Designing a minibinder against CcmA

Target, cell shape determination protein CcmA from Bacteria division WOR-3: MNKDDKIDSVIGKSTTIHGDVKVNGSIKVDGKVEGNVTSKESALIGKESTVKGNISCRSAVVGGKVQGNINAQDVIEFQSGAEMYGDVVCKGLIVEKGVFFEGNCRMSQETKESNK

Starting binder, 81 residues: GKDAAIYFNPDGGGELNFSMNLEFLKRLVKKMKLTEEQKKAFKIDENSAEINITKILKDKDFLKQYKKAAKEVEKEIKAEQ

Co-folded model of the target and the binder:
């Protein structure tokens, strides 16, 4: 994660955000967010974090709890201990042992139609 | 909840995590004999897939077929690499 050099924002463990978060690069969430998270790159949800809202990103790595939907352009990975309550859209899904997932998954060869 | 388990890890029993994508799922469904109700929860089309993960995780027959089919698809993909 730190090697991506594109992490623009970190929401620390003691932080609770009530509202939407939008970043151009990658974001690491280690705290709590009540609202939507939008990243143009990676969204990394730490093991002790909670997001109540929707996540939009290129790729996601989820170690914590998400209550809402995740829309990723590429791959979503759920690490052991993660809890997912909602639907996901992606091109690929990686799930480790010990993940709770309650919802639907939709996959397509192309991301959302934002074409010209 | 803690009563759900590892269900996108087709092996559940010690194999490494899988990357699941549309091509994998399209091959997978061809090796399964799904009921109409199961097809509603596991819809695989040419350009998309819609999966009711909650429902398939509770369907023991589906999971049994899935595990067998996934091993076959994995072999096919490895042979093409």
């Amino acid at each position: 994660m730190n090697k991506d050099d594109k992490i623009d924002s970190v929401i620390g463990k003691s932080t609770t955000i009530h509202g939407d978060v939008k970043v151009n690069g990658s974001i690491k969430v280690d705290g709590k967010v009540e609202g939507n998270v939008t990243s143009k790159e990676s969204a990394l949800i730490g093991k002790e974090s909670t997001v109540k809202g929707n996540i939009s990103c290129r790729s996601a790595v989820v170690g914590g709890k998400v209550q809402g939907n995740i829309n990723a352009q590429d791959v979503i990975e759920f690490q052991s201990g993660a809890e997912m309550y909602g639907d996901v859209v992606c091109k690929g899904l990686i799930v480790e042992k010990g993940v709770f997932f309650e919802g639907n998954c939709r996959m397509s060869q192309e991301t959302k139609e934002s074409n010209k | 909840g803690k009563d759900a388990a590892i269900y996108f890890n087709p092996d559940g029993g010690g194999e490494l995590n899988f990357s699941m994508n549309l091509e994998f799922l399209k091959r997978l469904v061809k090796k399964m004999k799904l009921t109409e109700e199961q097809k509603k929860a596991f819809k695989i089309d040419e350009n998309s897939a819609e999966i009711n993960i909650t429902k398939i995780l509770k369907d023991k027959d589906f999971l049994k077929q899935y595990k067998k089919a996934a091993k076959e698809v994995e072999k096919e993909i490895k042979a093409e690499q």

The site consists mostly of target strands. One binder strand meets target L93 through the backbone of M20, while binder residues 47 to 54 run along target residues 103 to 109. Binder side chains rest against the target's hydrophobic F101, C105 and M107 and its charged E102 and R106.

None of these binders has been made or tested; all structures and binding effects are predictions. Every mutation is in the binder, and each mutant is built on and compared with the running best, initially the starting binder.

1. Q: What does E50L do? A: It is predicted to be neutral and is not kept. The binder's strand residue E50 lies against target R106 and forms a salt bridge with it. Leucine retains the packing without the charge, which suggests that the salt bridge is dispensable in this design.

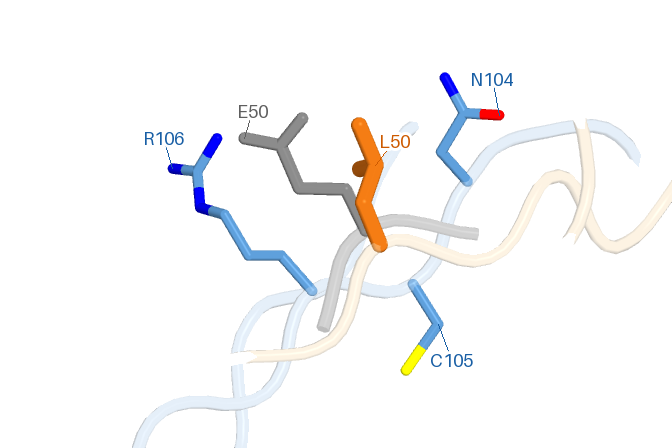
E50L beside target N104, C105 and R106, with the old side chain gray, the new one orange and target residues blue. Throughout, dashed lines are the polar contacts of just the one model drawn; some don't hold up in repeat predictions, and the text doesn't count them.

2. Q: How does L22G + I53F fare? A: The pair is expected to hurt. In the binder's helices, L22 contacts target S108 and Q109, and I53 contacts target F101 and C105. The mutant cannot be placed reliably on the target. Glycine may loosen a helix, or phenylalanine may crowd the interface, but their effects cannot be separated.

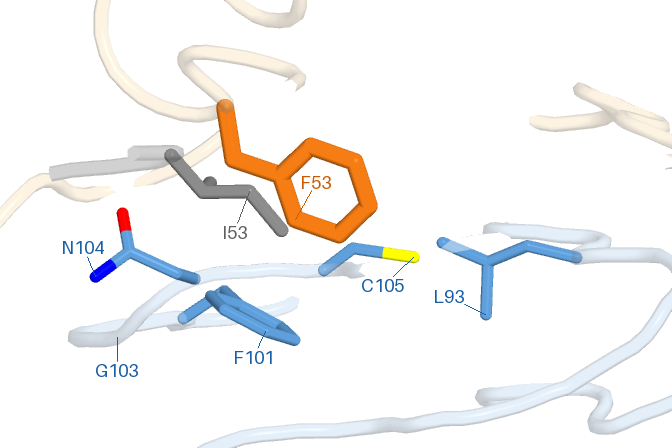
I53F with target L93, F101, G103, N104 and C105.

3. Q: What follows from I51W? A: A predicted loss. The binder's I51 pairs its strand backbone with target C105. With tryptophan, no dependable model of the complex emerges, so poor accommodation of the bulky ring is only a possible explanation.

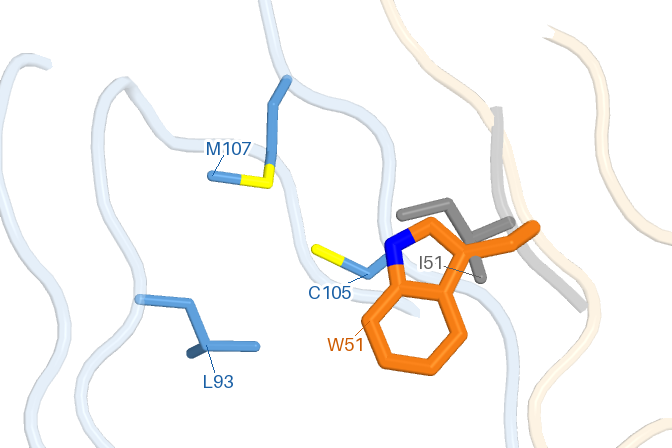
I51W with target L93, C105 and M107.

4. Q: What about F8H + N52D? A: This mutant is computed to be unfavorable. The binder's loop residue F8 has no lasting target contact, while its strand residue N52 rests on target N104. The mutant's placement is uncertain, leaving it unclear whether the more polar ring or the added negative charge matters.

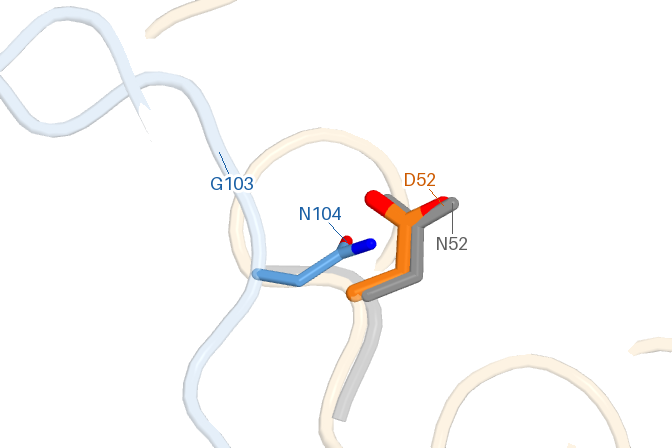
N52D with target G103 and N104.

5. Q: How does M20L affect the starting binder? A: It is predicted to be deleterious. The binder's M20 makes a backbone hydrogen bond to target L93 and leans on target M107. Leucine is also hydrophobic, though branched, yet the mutant has no reliable binding position, so contacts cannot explain the result.

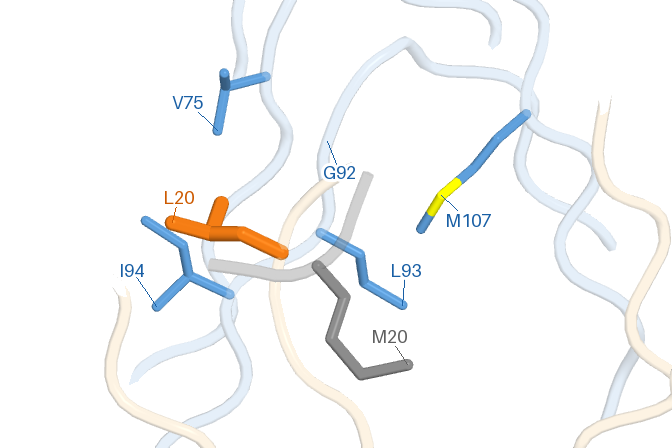
M20L with target V75, G92, L93, I94 and M107.

6. Q: What happens with F18M + I53M? A: The pair gives a large predicted gain and becomes the running best. Binder M53 keeps isoleucine's contacts with target F101, G103 and C105 and also reaches target L93. Strand position 18 only grazes the target before and after. The binder shifts, and its N52 leaves target N104. Flexible methionine may fill the hydrophobic patch better at 53, although neither mutation is tried alone.

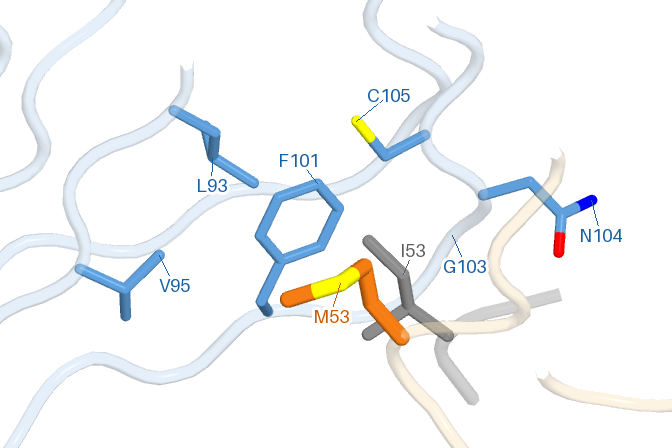
I53M with target L93, V95, F101, G103, N104 and C105.

7. Q: What is the effect of Y7F + A49S? A: It is expected to hurt greatly. Binder loop position 7, previously without stable contact, now brushes target I94. In the strand, S49 keeps the backbone pairing with target M107 and adds a hydrogen bond to that residue's backbone, while the binder shifts. These contacts do not explain the loss, but they show that an extra hydrogen bond guarantees nothing.

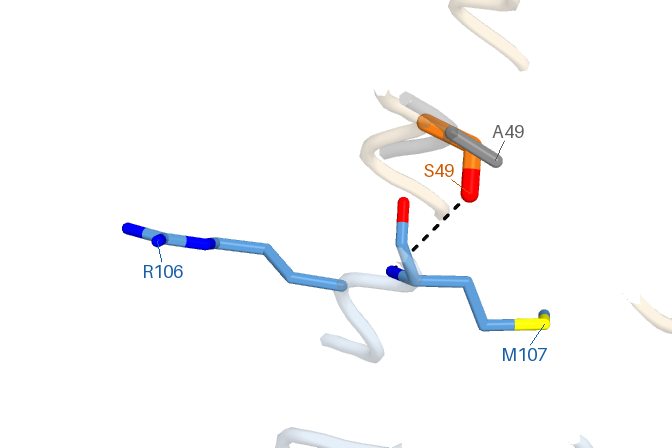
A49S with target R106 and M107.

8. Q: How does G13S + E50T compare? A: It is computed to be strongly unfavorable. Binder loop position 13 makes no consistent contact either way. E50 packs against target R106, whereas T50 only skims target C105 and R106, and the binder moves. Threonine may lack the reach of glutamate or leucine, though losing glycine's flexibility could also contribute.

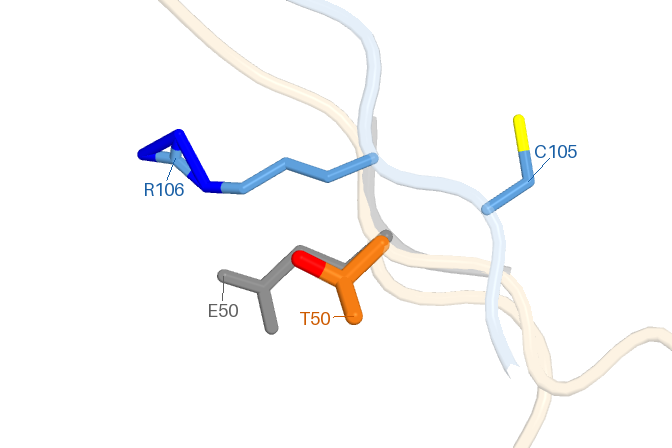
E50T with target C105 and R106.

9. Q: What does K2L + N17E do? A: It is predicted to be beneficial, and both mutations carry forward. Binder loop position 2 still has no regular target contact. Where N17 only grazes target I94, E17 pairs its backbone with target V95 and lies against target E96 and K97. As the binder shifts, its E15 gains packing, a backbone hydrogen bond and a salt bridge with target K97, while M20 loses packing on target L93 and L25 on target M107. Longer strand pairing plausibly outweighs those losses, but neither mutation is isolated.

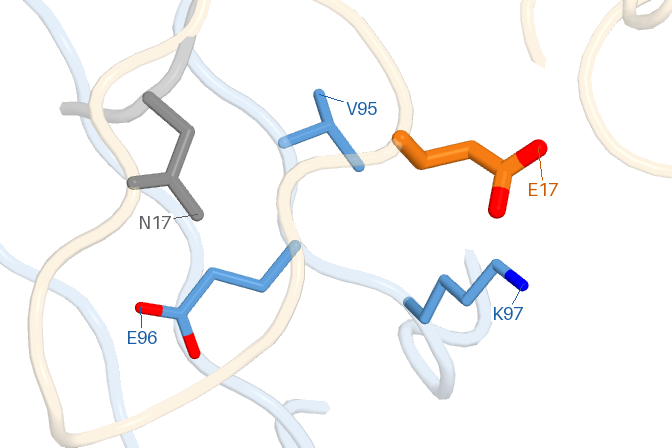
N17E with target V95, E96 and K97, the old binder overlaid on the new pose.

10. Q: How does M20L affect this running best? A: It is expected to help and is kept. Binder L20 preserves methionine's backbone bond to target L93 and its packing against target M107, while binder E50 loses a hydrogen bond to target N104. Nothing here clearly explains the gain. Given the opposite result in mutant 5, leucine's value appears to depend on the surrounding design.

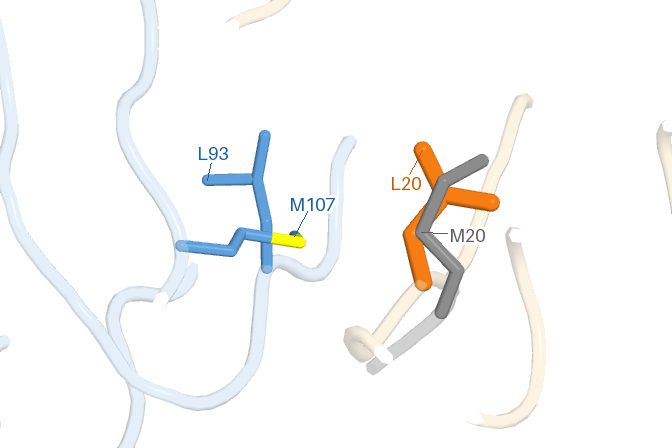
M20L with target L93 and M107.

11. Q: What comes of A49Q? A: A large predicted loss. Binder A49 pairs its backbone with target M107, and the glutamine mutant yields no trustworthy arrangement of the complex. Together with the serine in mutant 7, this hints that the position suits a small, nonpolar side chain.

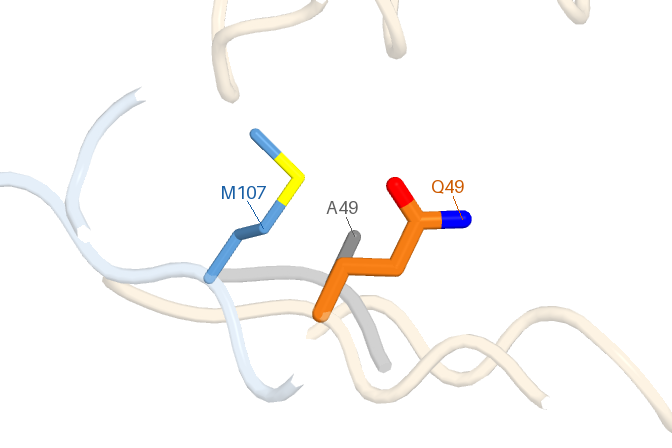
A49Q with target M107.

12. Q: How does L16F fare? A: It is computed to be unfavorable. The binder's loop residue L16 lightly touches target residues 94 to 97. Phenylalanine settles against target E96, but the hydrogen bond from binder G14's backbone to that residue disappears. An aromatic ring beside a charged side chain may be a poor exchange for that bond.

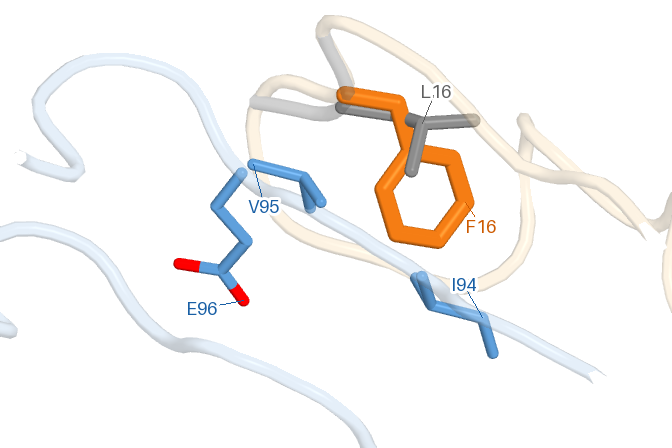
L16F with target I94, V95 and E96.

13. Q: What about F8L + S48N? A: The pair is predicted to be strongly deleterious. Binder L8 begins to brush target I94. Strand position 48 stays in light contact with target M107 and S108 but no longer grazes target R106. Elsewhere, binder E17 stops packing against target E96. These modest changes do not readily account for so large an effect.

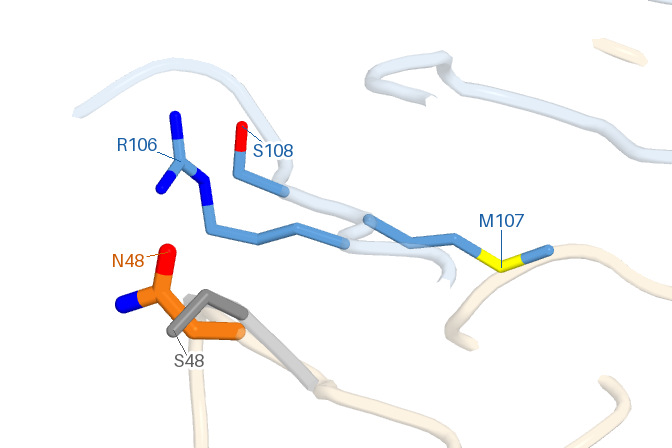
S48N with target R106, M107 and S108.

14. Q: What happens with L20E + T54S? A: It is expected to hurt badly. Binder position 20 gives up its backbone bond to target L93 and its packing on target M107, meeting target K91, S108 and Q109 instead. In the helix, S54 retains a hydrogen bond to target G103 but loses threonine's backbone pairing there and its contact with target E102. The binder shifts, and its G14, E15 and E17 lose their backbone bonds to target residues 95 to 97. A charge at a hydrophobic position is a likely cause, though T54S may share responsibility.

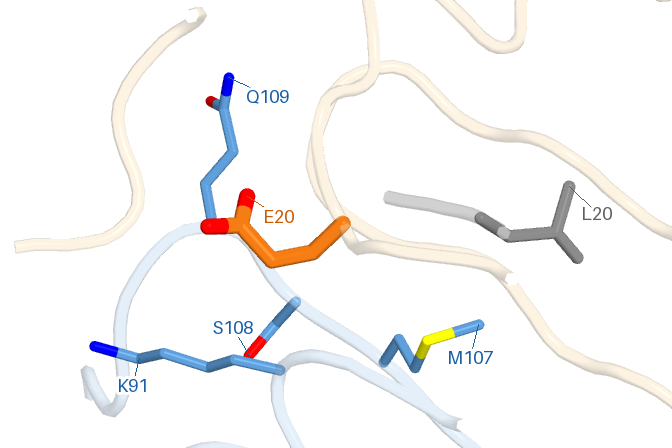
L20E with target K91, M107, S108 and Q109, the old binder overlaid on the new pose.

15. Q: What does K58L do? A: It brings a large predicted loss. The binder's helix residue K58 forms a salt bridge with target E102, whereas leucine makes no lasting contact. The binder moves, and the backbone bonds from its G14, E15 and E17 are lost. The charge pair may therefore help position the whole binder.

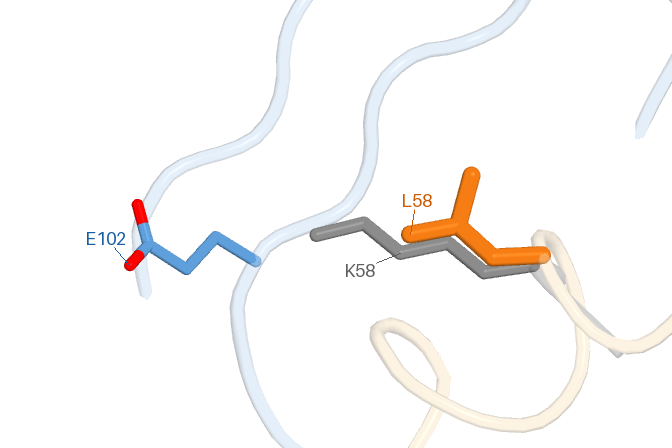
K58L with target E102.

16. Q: How does F8M + L57P compare? A: It is computed to be highly unfavorable. Binder L57 rests on target V95 and F101, contacts that proline loses, while M8 merely skims target F100 and F101. The shifted binder picks up packing on target G103, N104 and M107 but loses the backbone bonds from G14, E15 and E17. Proline probably disturbs the helix as well as removing a hydrophobic contact, though F8M cannot be excluded.

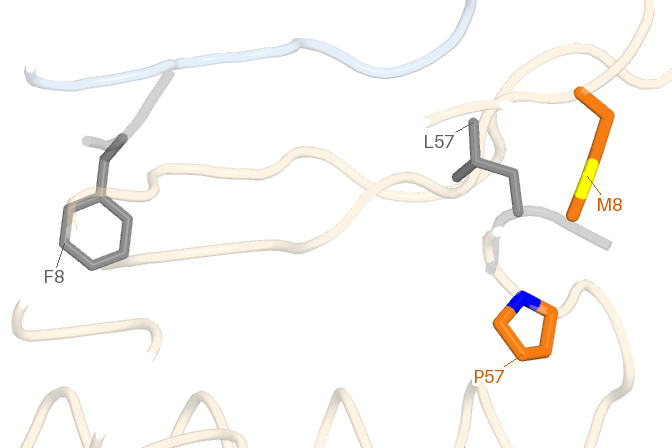
F8M + L57P, the old binder overlaid on the new pose, with no target residue near enough to draw.

17. Q: What is the effect of E50D? A: It is predicted to be severely deleterious. The shorter aspartate keeps the salt bridge with target R106 but no longer packs against it. Binder L25 regains contact with target M107, while binder G14, E15 and E17 lose their backbone bonds. Alongside the leucine and threonine mutants, made on earlier designs, this suggests that packing matters more than charge at 50.

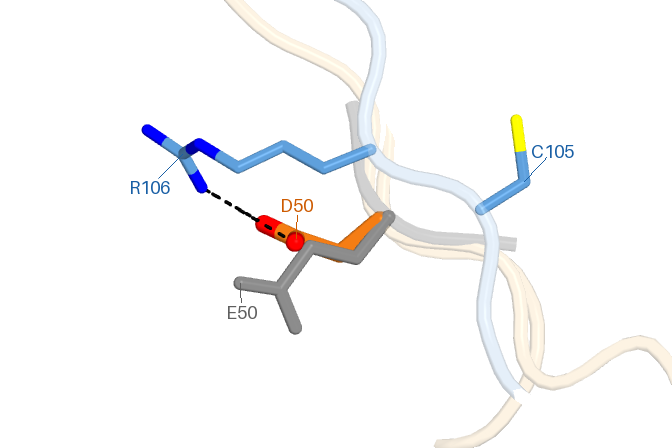
E50D with target C105 and R106.

The overall best is mutant 10, which carries K2L + N17E + F18M + M20L + I53M. It shows a large predicted gain over the start, and its interface is modelled with confidence.

Final binder: GLDAAIYFNPDGGGELEMSLNLEFLKRLVKKMKLTEEQKKAFKIDENSAEINMTKILKDKDFLKQYKKAAKEVEKEIKAEQ

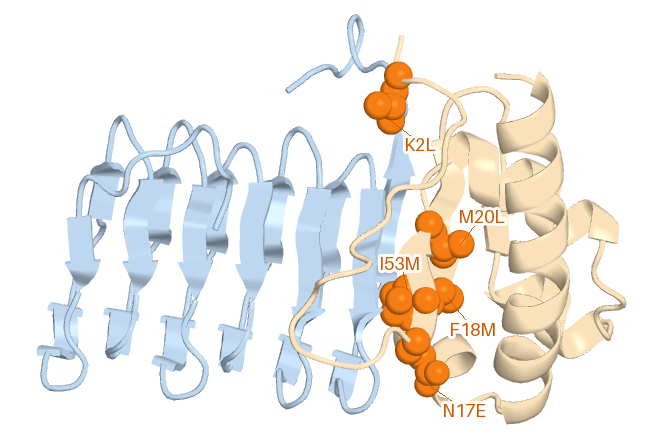
The final complex, with the target pale blue, the binder pale orange and side chains that differ from the start as orange spheres.

What this target wants, according to the predictions, is backbone pairing along two stretches. Binder E15, E17, M18 and L20 pair along target K97, V95 and L93, supported by hydrogen bonds from binder G13 and G14 to target E96. Binder N47, A49, I51, M53 and T54 pair along target Q109, M107, C105 and G103.

Among binder side chains, the predictions favor medium-sized hydrophobic residues at 20, 51, 53 and 57, covering target L93, V95, F101, C105 and M107. Methionine at 53 is favored together with M18, and leucine at 20 only in the later design. They also favor alanine at 49, enough reach at 50 to pack against target R106, lysine at 58 opposite target E102, and glutamates at 15 and 17 near target K97.

The predictions argue against aromatic replacements at binder positions 16 and 51, glutamine at 49, aspartate at 50 and leucine at 58. Glycine at 22, phenylalanine at 53, a negative charge at 20 and proline at 57 also look worth avoiding, with less certainty because each is tried only alongside another mutation.